# Shaping a minibinder against Legionella 8-oxo-dGTP diphosphatase

The surface at issue on Legionella 8-oxo-dGTP diphosphatase is built mostly from strands and loops, with a small helical contribution. It presents a mixture of charged side chains, small polar groups and aromatic rings.

Target sequence: MKVAVAVITDARQRILITQRSQKTTHAGYWEFPGGKLEAGEEATLALIREIEEEVGLEVLHYTFLGEVNHTYSQHRVSLLIYHVDKFSGEAYPREGQMDLRWVDANSLQQFAFPAANLEIIKLLKKQHIIYR

The starting design was a helical minibinder of 65 residues: MEPAFRELWELAYFFEKVGADREIIERYLEVHRDYLRDGSLSPEDRERARELIRLMNEIIGRMEQ

The two are predicted to dock like this:
Amino acid sequence: MKVAVAVITDARQRILITQRSQKTTHAGYWEFPGGKLEAGEEATLALIREIEEEVGLEVLHYTFLGEVNHTYSQHRVSLLIYHVDKFSGEAYPREGQMDLRWVDANSLQQFAFPAANLEIIKLLKKQHIIYR
Amino acid sequence: MEPAFRELWELAYFFEKVGADREIIERYLEVHRDYLRDGSLSPEDRERARELIRLMNEIIGRMEQ
């Protein structure tokens, strides 16, 4: 199973995170926006589609950062991580997220993330997108 | 939170995010029901287990359309 995930940065190098709704697993936890690839869908098309659907941004530029793999018992999930540094529109919660924030990279530790998202933060440090 | 329960809790995130086979979700439901029946969970983890059961049943319902 593959998921396209966006690390979206603005001109001030803040990172977009969204708070999961009360109707979801990990309600109130934070995550990077993203979603599952549809059948036959290219990962970059899934990225563009999911970001528009979830936060209303039009992705204009992206680069592939890497792949994060998780295995839970009998399940294997691959997160395909893209850095989005150019977009149009203003982000807002379109899918019932409790909140949406642009945060400095050094503030990410203050937020609760699902375990899978913590690996994305490690990747960001390794790729020098953030320094802490 | 119990380590085994934490793994199931984290995996539920992926069930919602990417989907899973009904059979797999039903097996995980059985594990959570067993935890509730055994009385081994803290009050906080019991509430989380009940919420996970509700959410997993909703996911299964969406698979049926």

A script chose the changes and applied them to the best design so far, here called the template. All structures and binding outcomes were estimated by computation, and none was measured.

## 1. Val18Leu

Evaluating Val18Leu suggested roughly unchanged predicted binding. The change lengthened a hydrophobic side chain in the binder's first helix. Neither this design nor the starting one could be placed reliably on the target, so there were no trustworthy contacts to compare. The starting design remained the template.

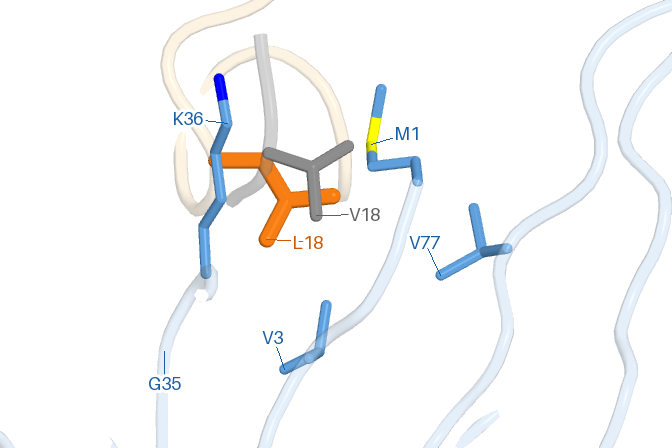
Val18Leu near target Met1, Lys36 and Val77, with the old side chain in gray, the new one in orange and target residues in blue. The close-ups each come from a single predicted structure, whose polar contacts are dashed; the description keeps to bonds found in a majority of the models.

## 2. Glu16Leu and Ile24Arg

The bottom line on Glu16Leu with Ile24Arg was poorer predicted binding. The first helix lost a negative charge, while the second gained a positive one in place of a hydrophobic group. The binder's placement remained uncertain, leaving no contacts to explain the decline, and both changes were dropped.

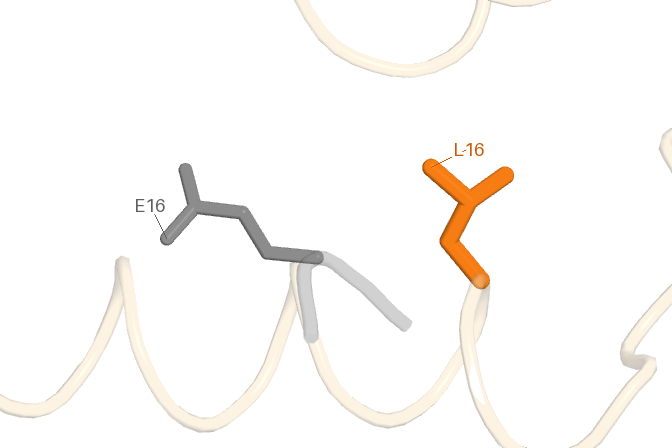
Glu16Leu, with the old binder overlaid on the new pose and no target residue near enough to draw.

## 3. Tyr13Ile and Arg54Tyr

With Tyr13Ile and Arg54Tyr, modelled binding deteriorated against the template. These changes removed an aromatic ring from the first helix and swapped a charge for a ring in the third. No dependable complex emerged to show why the pair did worse, and neither was kept.

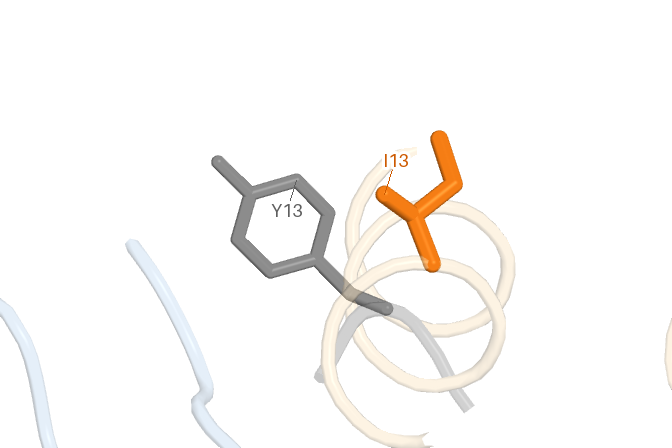
Tyr13Ile, with the old binder superimposed on the new pose and no target residue within drawing range.

## 4. Glu16Asp and Ile59Glu

Calculations on Glu16Asp with Ile59Glu suggested better binding, and the binder now took up a well-defined position. Asp16, in the first helix, formed a salt bridge with target Arg20, rested against target Thr24 and Thr25, and hydrogen-bonded to both the backbone and side chain of Thr25. Glu59, in the third helix, made no lasting target contact.

Aspartate is one carbon shorter than glutamate and may have held its charge at a better distance from this polar loop, although the pairing prevented crediting either change alone. This design became the template.

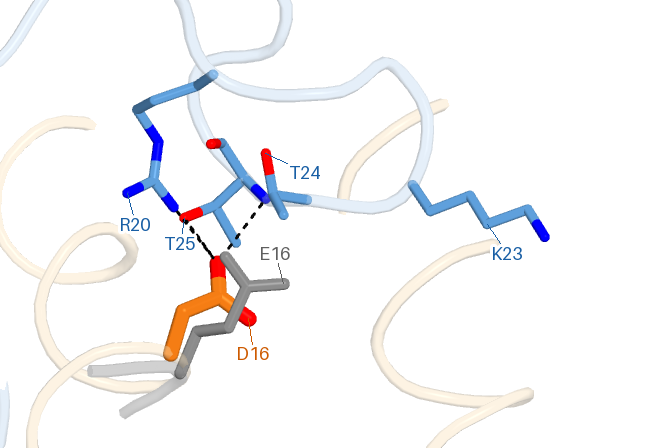
Glu16Asp beside target Arg20, Lys23, Thr24 and Thr25.

## 5. Arg48Glu

The verdict on Arg48Glu was far poorer predicted binding. Arg48, in the third helix, had only grazed target Tyr29, yet reversing its charge left the binder without a reliable placement. So slight a contact did not explain the loss, though longer-range electrostatics might have contributed. The template kept Arg48.

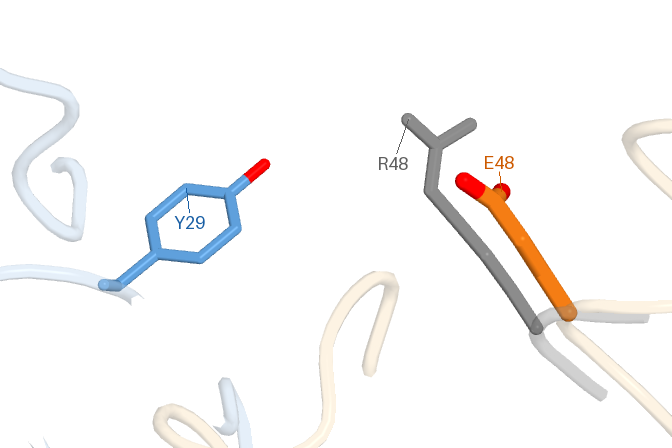
Arg48Glu near target Tyr29, with the variant overlaid on the earlier design's pose.

## 6. Val18Thr

With Val18Thr, predicted binding fell below the template's. Val18 had nestled against target Met1 and Val77. Threonine kept Met1 and a backbone hydrogen bond to target Lys36, and now leaned on that lysine, but it lost Val77. Despite some new contacts from the second helix, binder Tyr13, Phe14 and Phe15 also lost packing.

Threonine replaces a methyl group with a hydroxyl, which probably suited this greasy patch less well. Valine stayed.

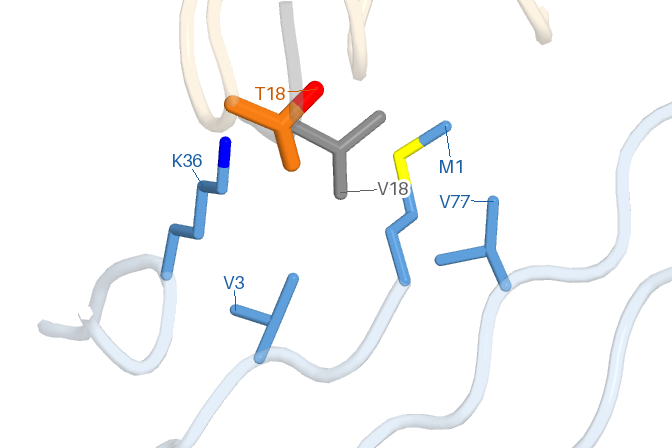
Val18Thr among target Met1, Val3, Lys36 and Val77.

## 7. Lys17Asp

Modelling Lys17Asp suggested much poorer binding. From the first helix, Lys17 had formed a salt bridge with target Glu31 and a hydrogen bond to the backbone of target Gly34, despite lying near the target's positive Arg20. With aspartate, the complex became uncertain. A short acid could not replace that salt bridge and would probably repel Glu31. The change was discarded.

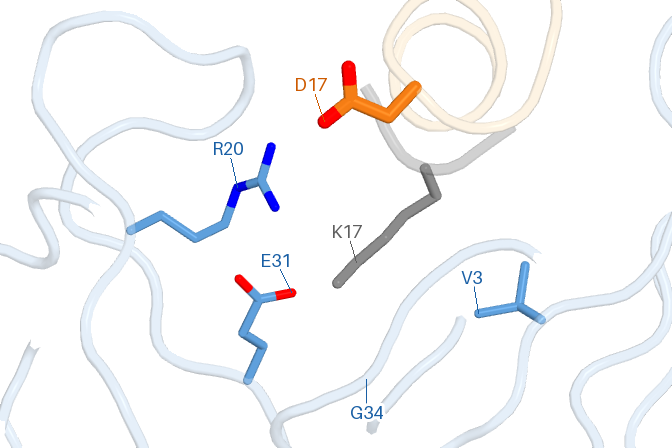
Lys17Asp overlaid on the earlier design's pose, with target Arg20, Glu31 and Gly34.

## 8. Tyr28Phe and Leu55Arg

For Tyr28Phe with Leu55Arg, the upshot was weaker computed binding. Position 28, in the second helix, had no consistent target contact with either ring. In the third helix, Leu55 had touched target Thr25, whereas arginine lay against Thr24 and Thr25 and hydrogen-bonded to the target backbone at Gln22, Lys23 and Thr24.

Meanwhile, binder Tyr13, Phe15 and Val18 parted from target Ala116, Tyr72 and Val77, respectively. The added contacts may not have repaid that lost packing. Neither change was carried forward.

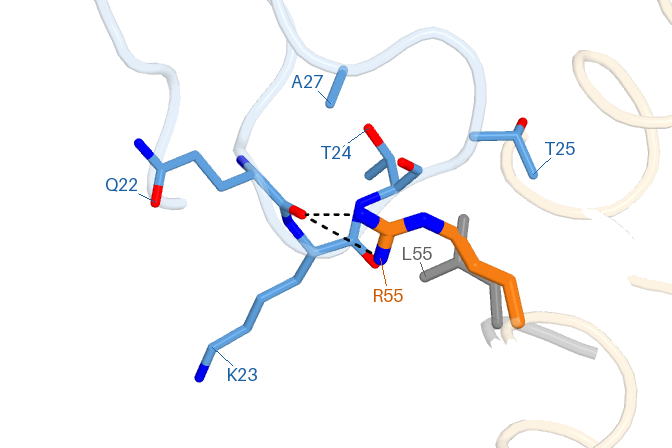
Leu55Arg alongside target Gln22, Lys23, Thr24 and Thr25.

## 9. Val18Ala

With Val18Ala, predicted binding held about steady against the template. Alanine still reached target Val77 but gave up target Met1 and the hydrogen bond to Lys36. In possible compensation, binder Lys17 settled against target Val3 and Gly34 and no longer crowded Arg20.

Together with the leucine and threonine designs, this suggested that nonpolar character mattered more than size here. The template retained valine.

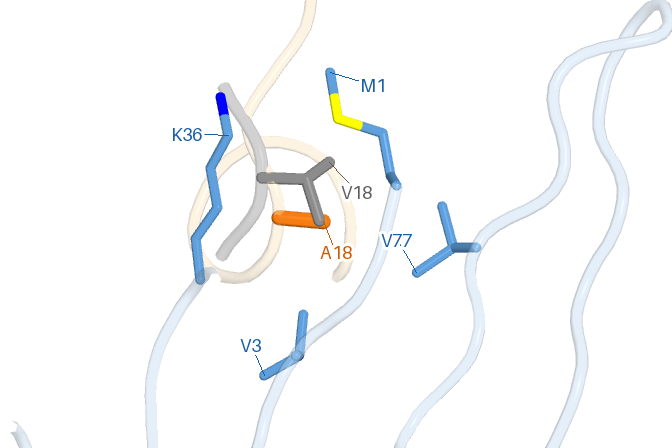
Val18Ala with target Met1, Val3, Lys36 and Val77.

## 10. Arg54Tyr

Evaluating Arg54Tyr on its own pointed to poorer predicted binding. Arg54 had only brushed target Gln22, and tyrosine found no stable partner on the target. Binder Ile24 gained contact with target His75, but these small differences did not account for the decline. Arginine stayed.

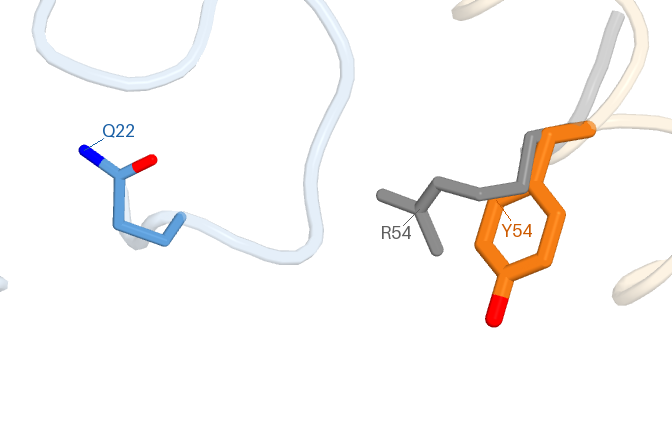
Arg54Tyr near target Gln22.

## 11. Leu11Val and Glu51Met

The bottom line on Leu11Val with Glu51Met was a large loss of predicted binding. Leu11, in the first helix, had pressed against target Tyr72, while Glu51, in the third, had scarcely reached target Gln22. The new design had no dependable placement. Valine may have been too short to cover the ring, but the lost charge at position 51 could also have mattered. Both changes were dropped.

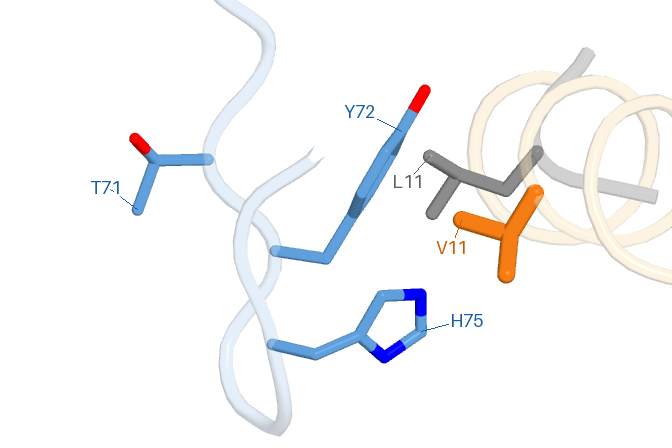
Leu11Val beside target Thr71, Tyr72 and His75.

## 12. Phe14Glu

With Phe14Glu, modelled binding deteriorated sharply. This first-helix ring had lain against target His70, Val77 and Ala116, and with glutamate the binder could no longer be positioned with confidence. Burying a charge on a largely nonpolar patch is costly, which likely explained the result. The template was unchanged.

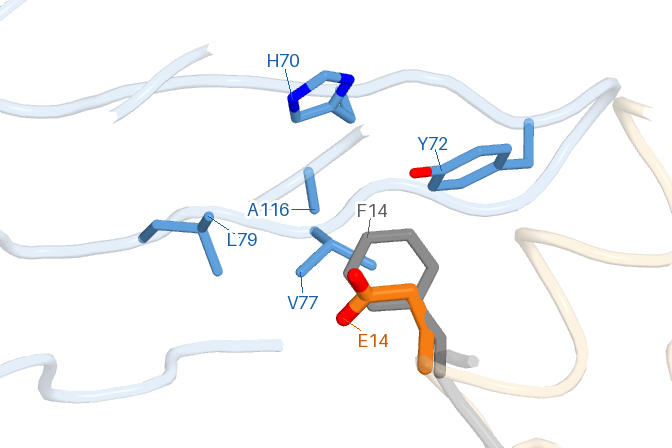
Phe14Glu facing target His70, Tyr72, Val77, Leu79 and Ala116.

## 13. Ile24Tyr

Calculations on Ile24Tyr suggested far poorer binding. Ile24, in the second helix, had made only glancing contact with target Tyr72 and His75, and the tyrosine design gave no convincing complex. A bulky ring might have crowded the interface or disturbed the binder's own helices, but the contacts did not settle the cause. Isoleucine was retained.

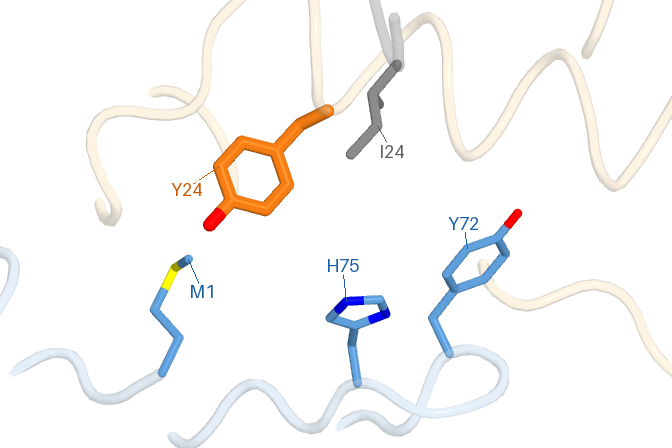
Ile24Tyr near target Met1, Tyr72 and His75.

## 14. Glu10Tyr and Phe14Gln

The verdict on Glu10Tyr with Phe14Gln was much weaker predicted binding. Glu10, in the first helix, had touched target Ala115 and hydrogen-bonded to its backbone, close to the patch covered by binder Phe14. With both replaced, the binder's placement became unreliable. Polarity at position 14 was again a plausible cause, though the new tyrosine could have shared the blame. Neither change was kept.

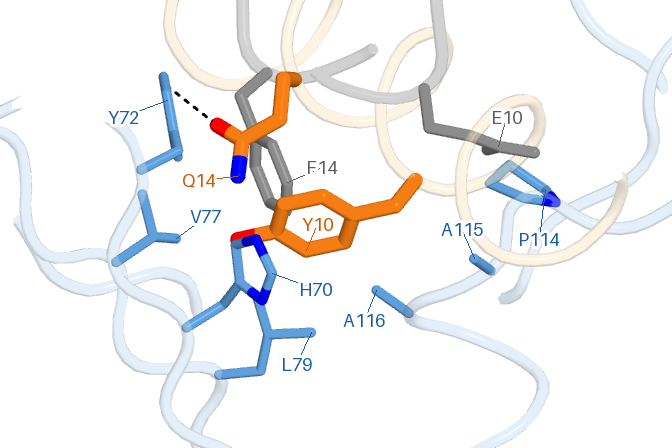
Glu10Tyr and Phe14Gln with target His70, Val77, Pro114, Ala115 and Ala116.

## 15. Phe14Leu

With Phe14Leu, predicted binding improved greatly over the template. Leucine stayed against target His70 and Val77 while letting go of Ala116. Binder Glu10, Lys17 and Val18 gained packing with target Pro114, Val3 and Lys2, respectively, although binder Ala12 lost target Thr25 and binder Asp16 lost target Thr24.

Unlike glutamate and glutamine, leucine kept the position hydrophobic, and its smaller size may have let the helix seat more comfortably. This design became the template.

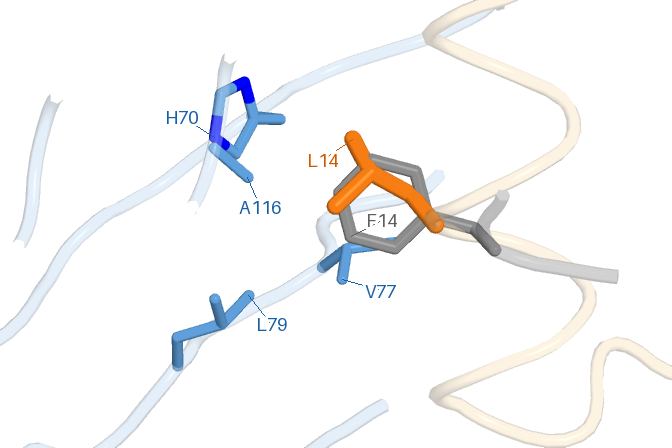
Phe14Leu against target His70, Val77, Leu79 and Ala116.

## 16. Leu29Phe

Modelling Leu29Phe suggested better binding. Leu29, in the second helix, had made no persistent target contact, whereas phenylalanine lay against target Thr24 and Thr25, whose methyl groups can support a ring. The binder also shifted: its Glu7 and Leu11 met target Ser73, while its Glu10 lost contacts with target His26, Pro114 and Ala115. The gain could have come from the ring, the repositioning or both. The change was kept.

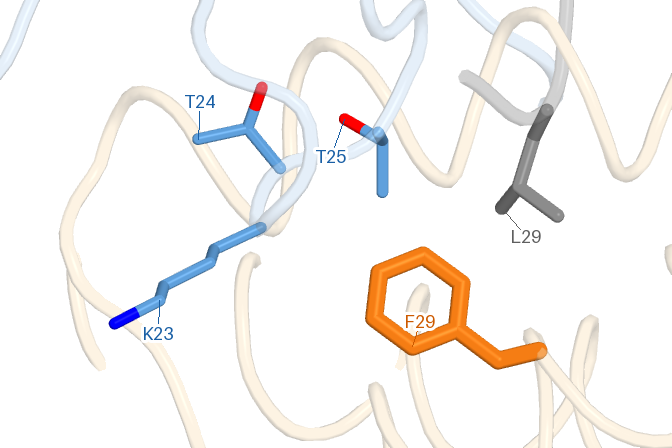
Leu29Phe beside target Lys23, Thr24 and Thr25, with the old binder overlaid on the new pose.

## What this target wants from a binder

Design 16 was the best overall, carrying Phe14Leu, Glu16Asp, Leu29Phe and Ile59Glu. Its interface was confidently modelled, and its predicted binding was far better than the starting design's.

Final sequence: MEPAFRELWELAYLFDKVGADREIIERYFEVHRDYLRDGSLSPEDRERARELIRLMNEEIGRMEQ

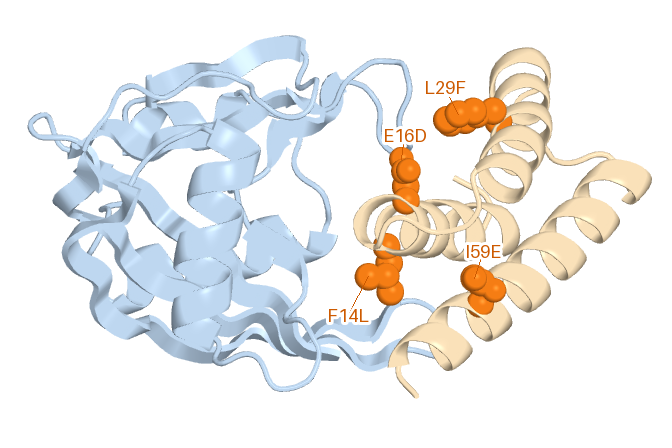
The final complex, with the target pale blue, the binder pale orange and side chains that differ from the start as orange spheres.

The predictions favored an interface carried mainly by the binder's first helix. Its charges complemented the target's, with a short acid at position 16 for Arg20 and Thr25, and a lysine at 17 for Glu31. Around them, nonpolar side chains were preferred: leucine at 11 against target Tyr72, leucine at 14 against Tyr72 and Val77, and valine or alanine at 18 near Met1. Binder Trp9 and Tyr13 added aromatic packing around target His26, though neither was tested alone.

In the second helix, the models favored phenylalanine at 29, which joined binder Ile25 and Tyr28 around target Thr25. The third helix reached target His75 through Asn57 and Ile60, both untested.

The predictions argued against polar side chains at binder positions 14 and 18, acids at 17 and 48, and tyrosine at 24 or 54. They also favored caution at the rim of the interface, where changing a residue that hardly met the target could still be costly.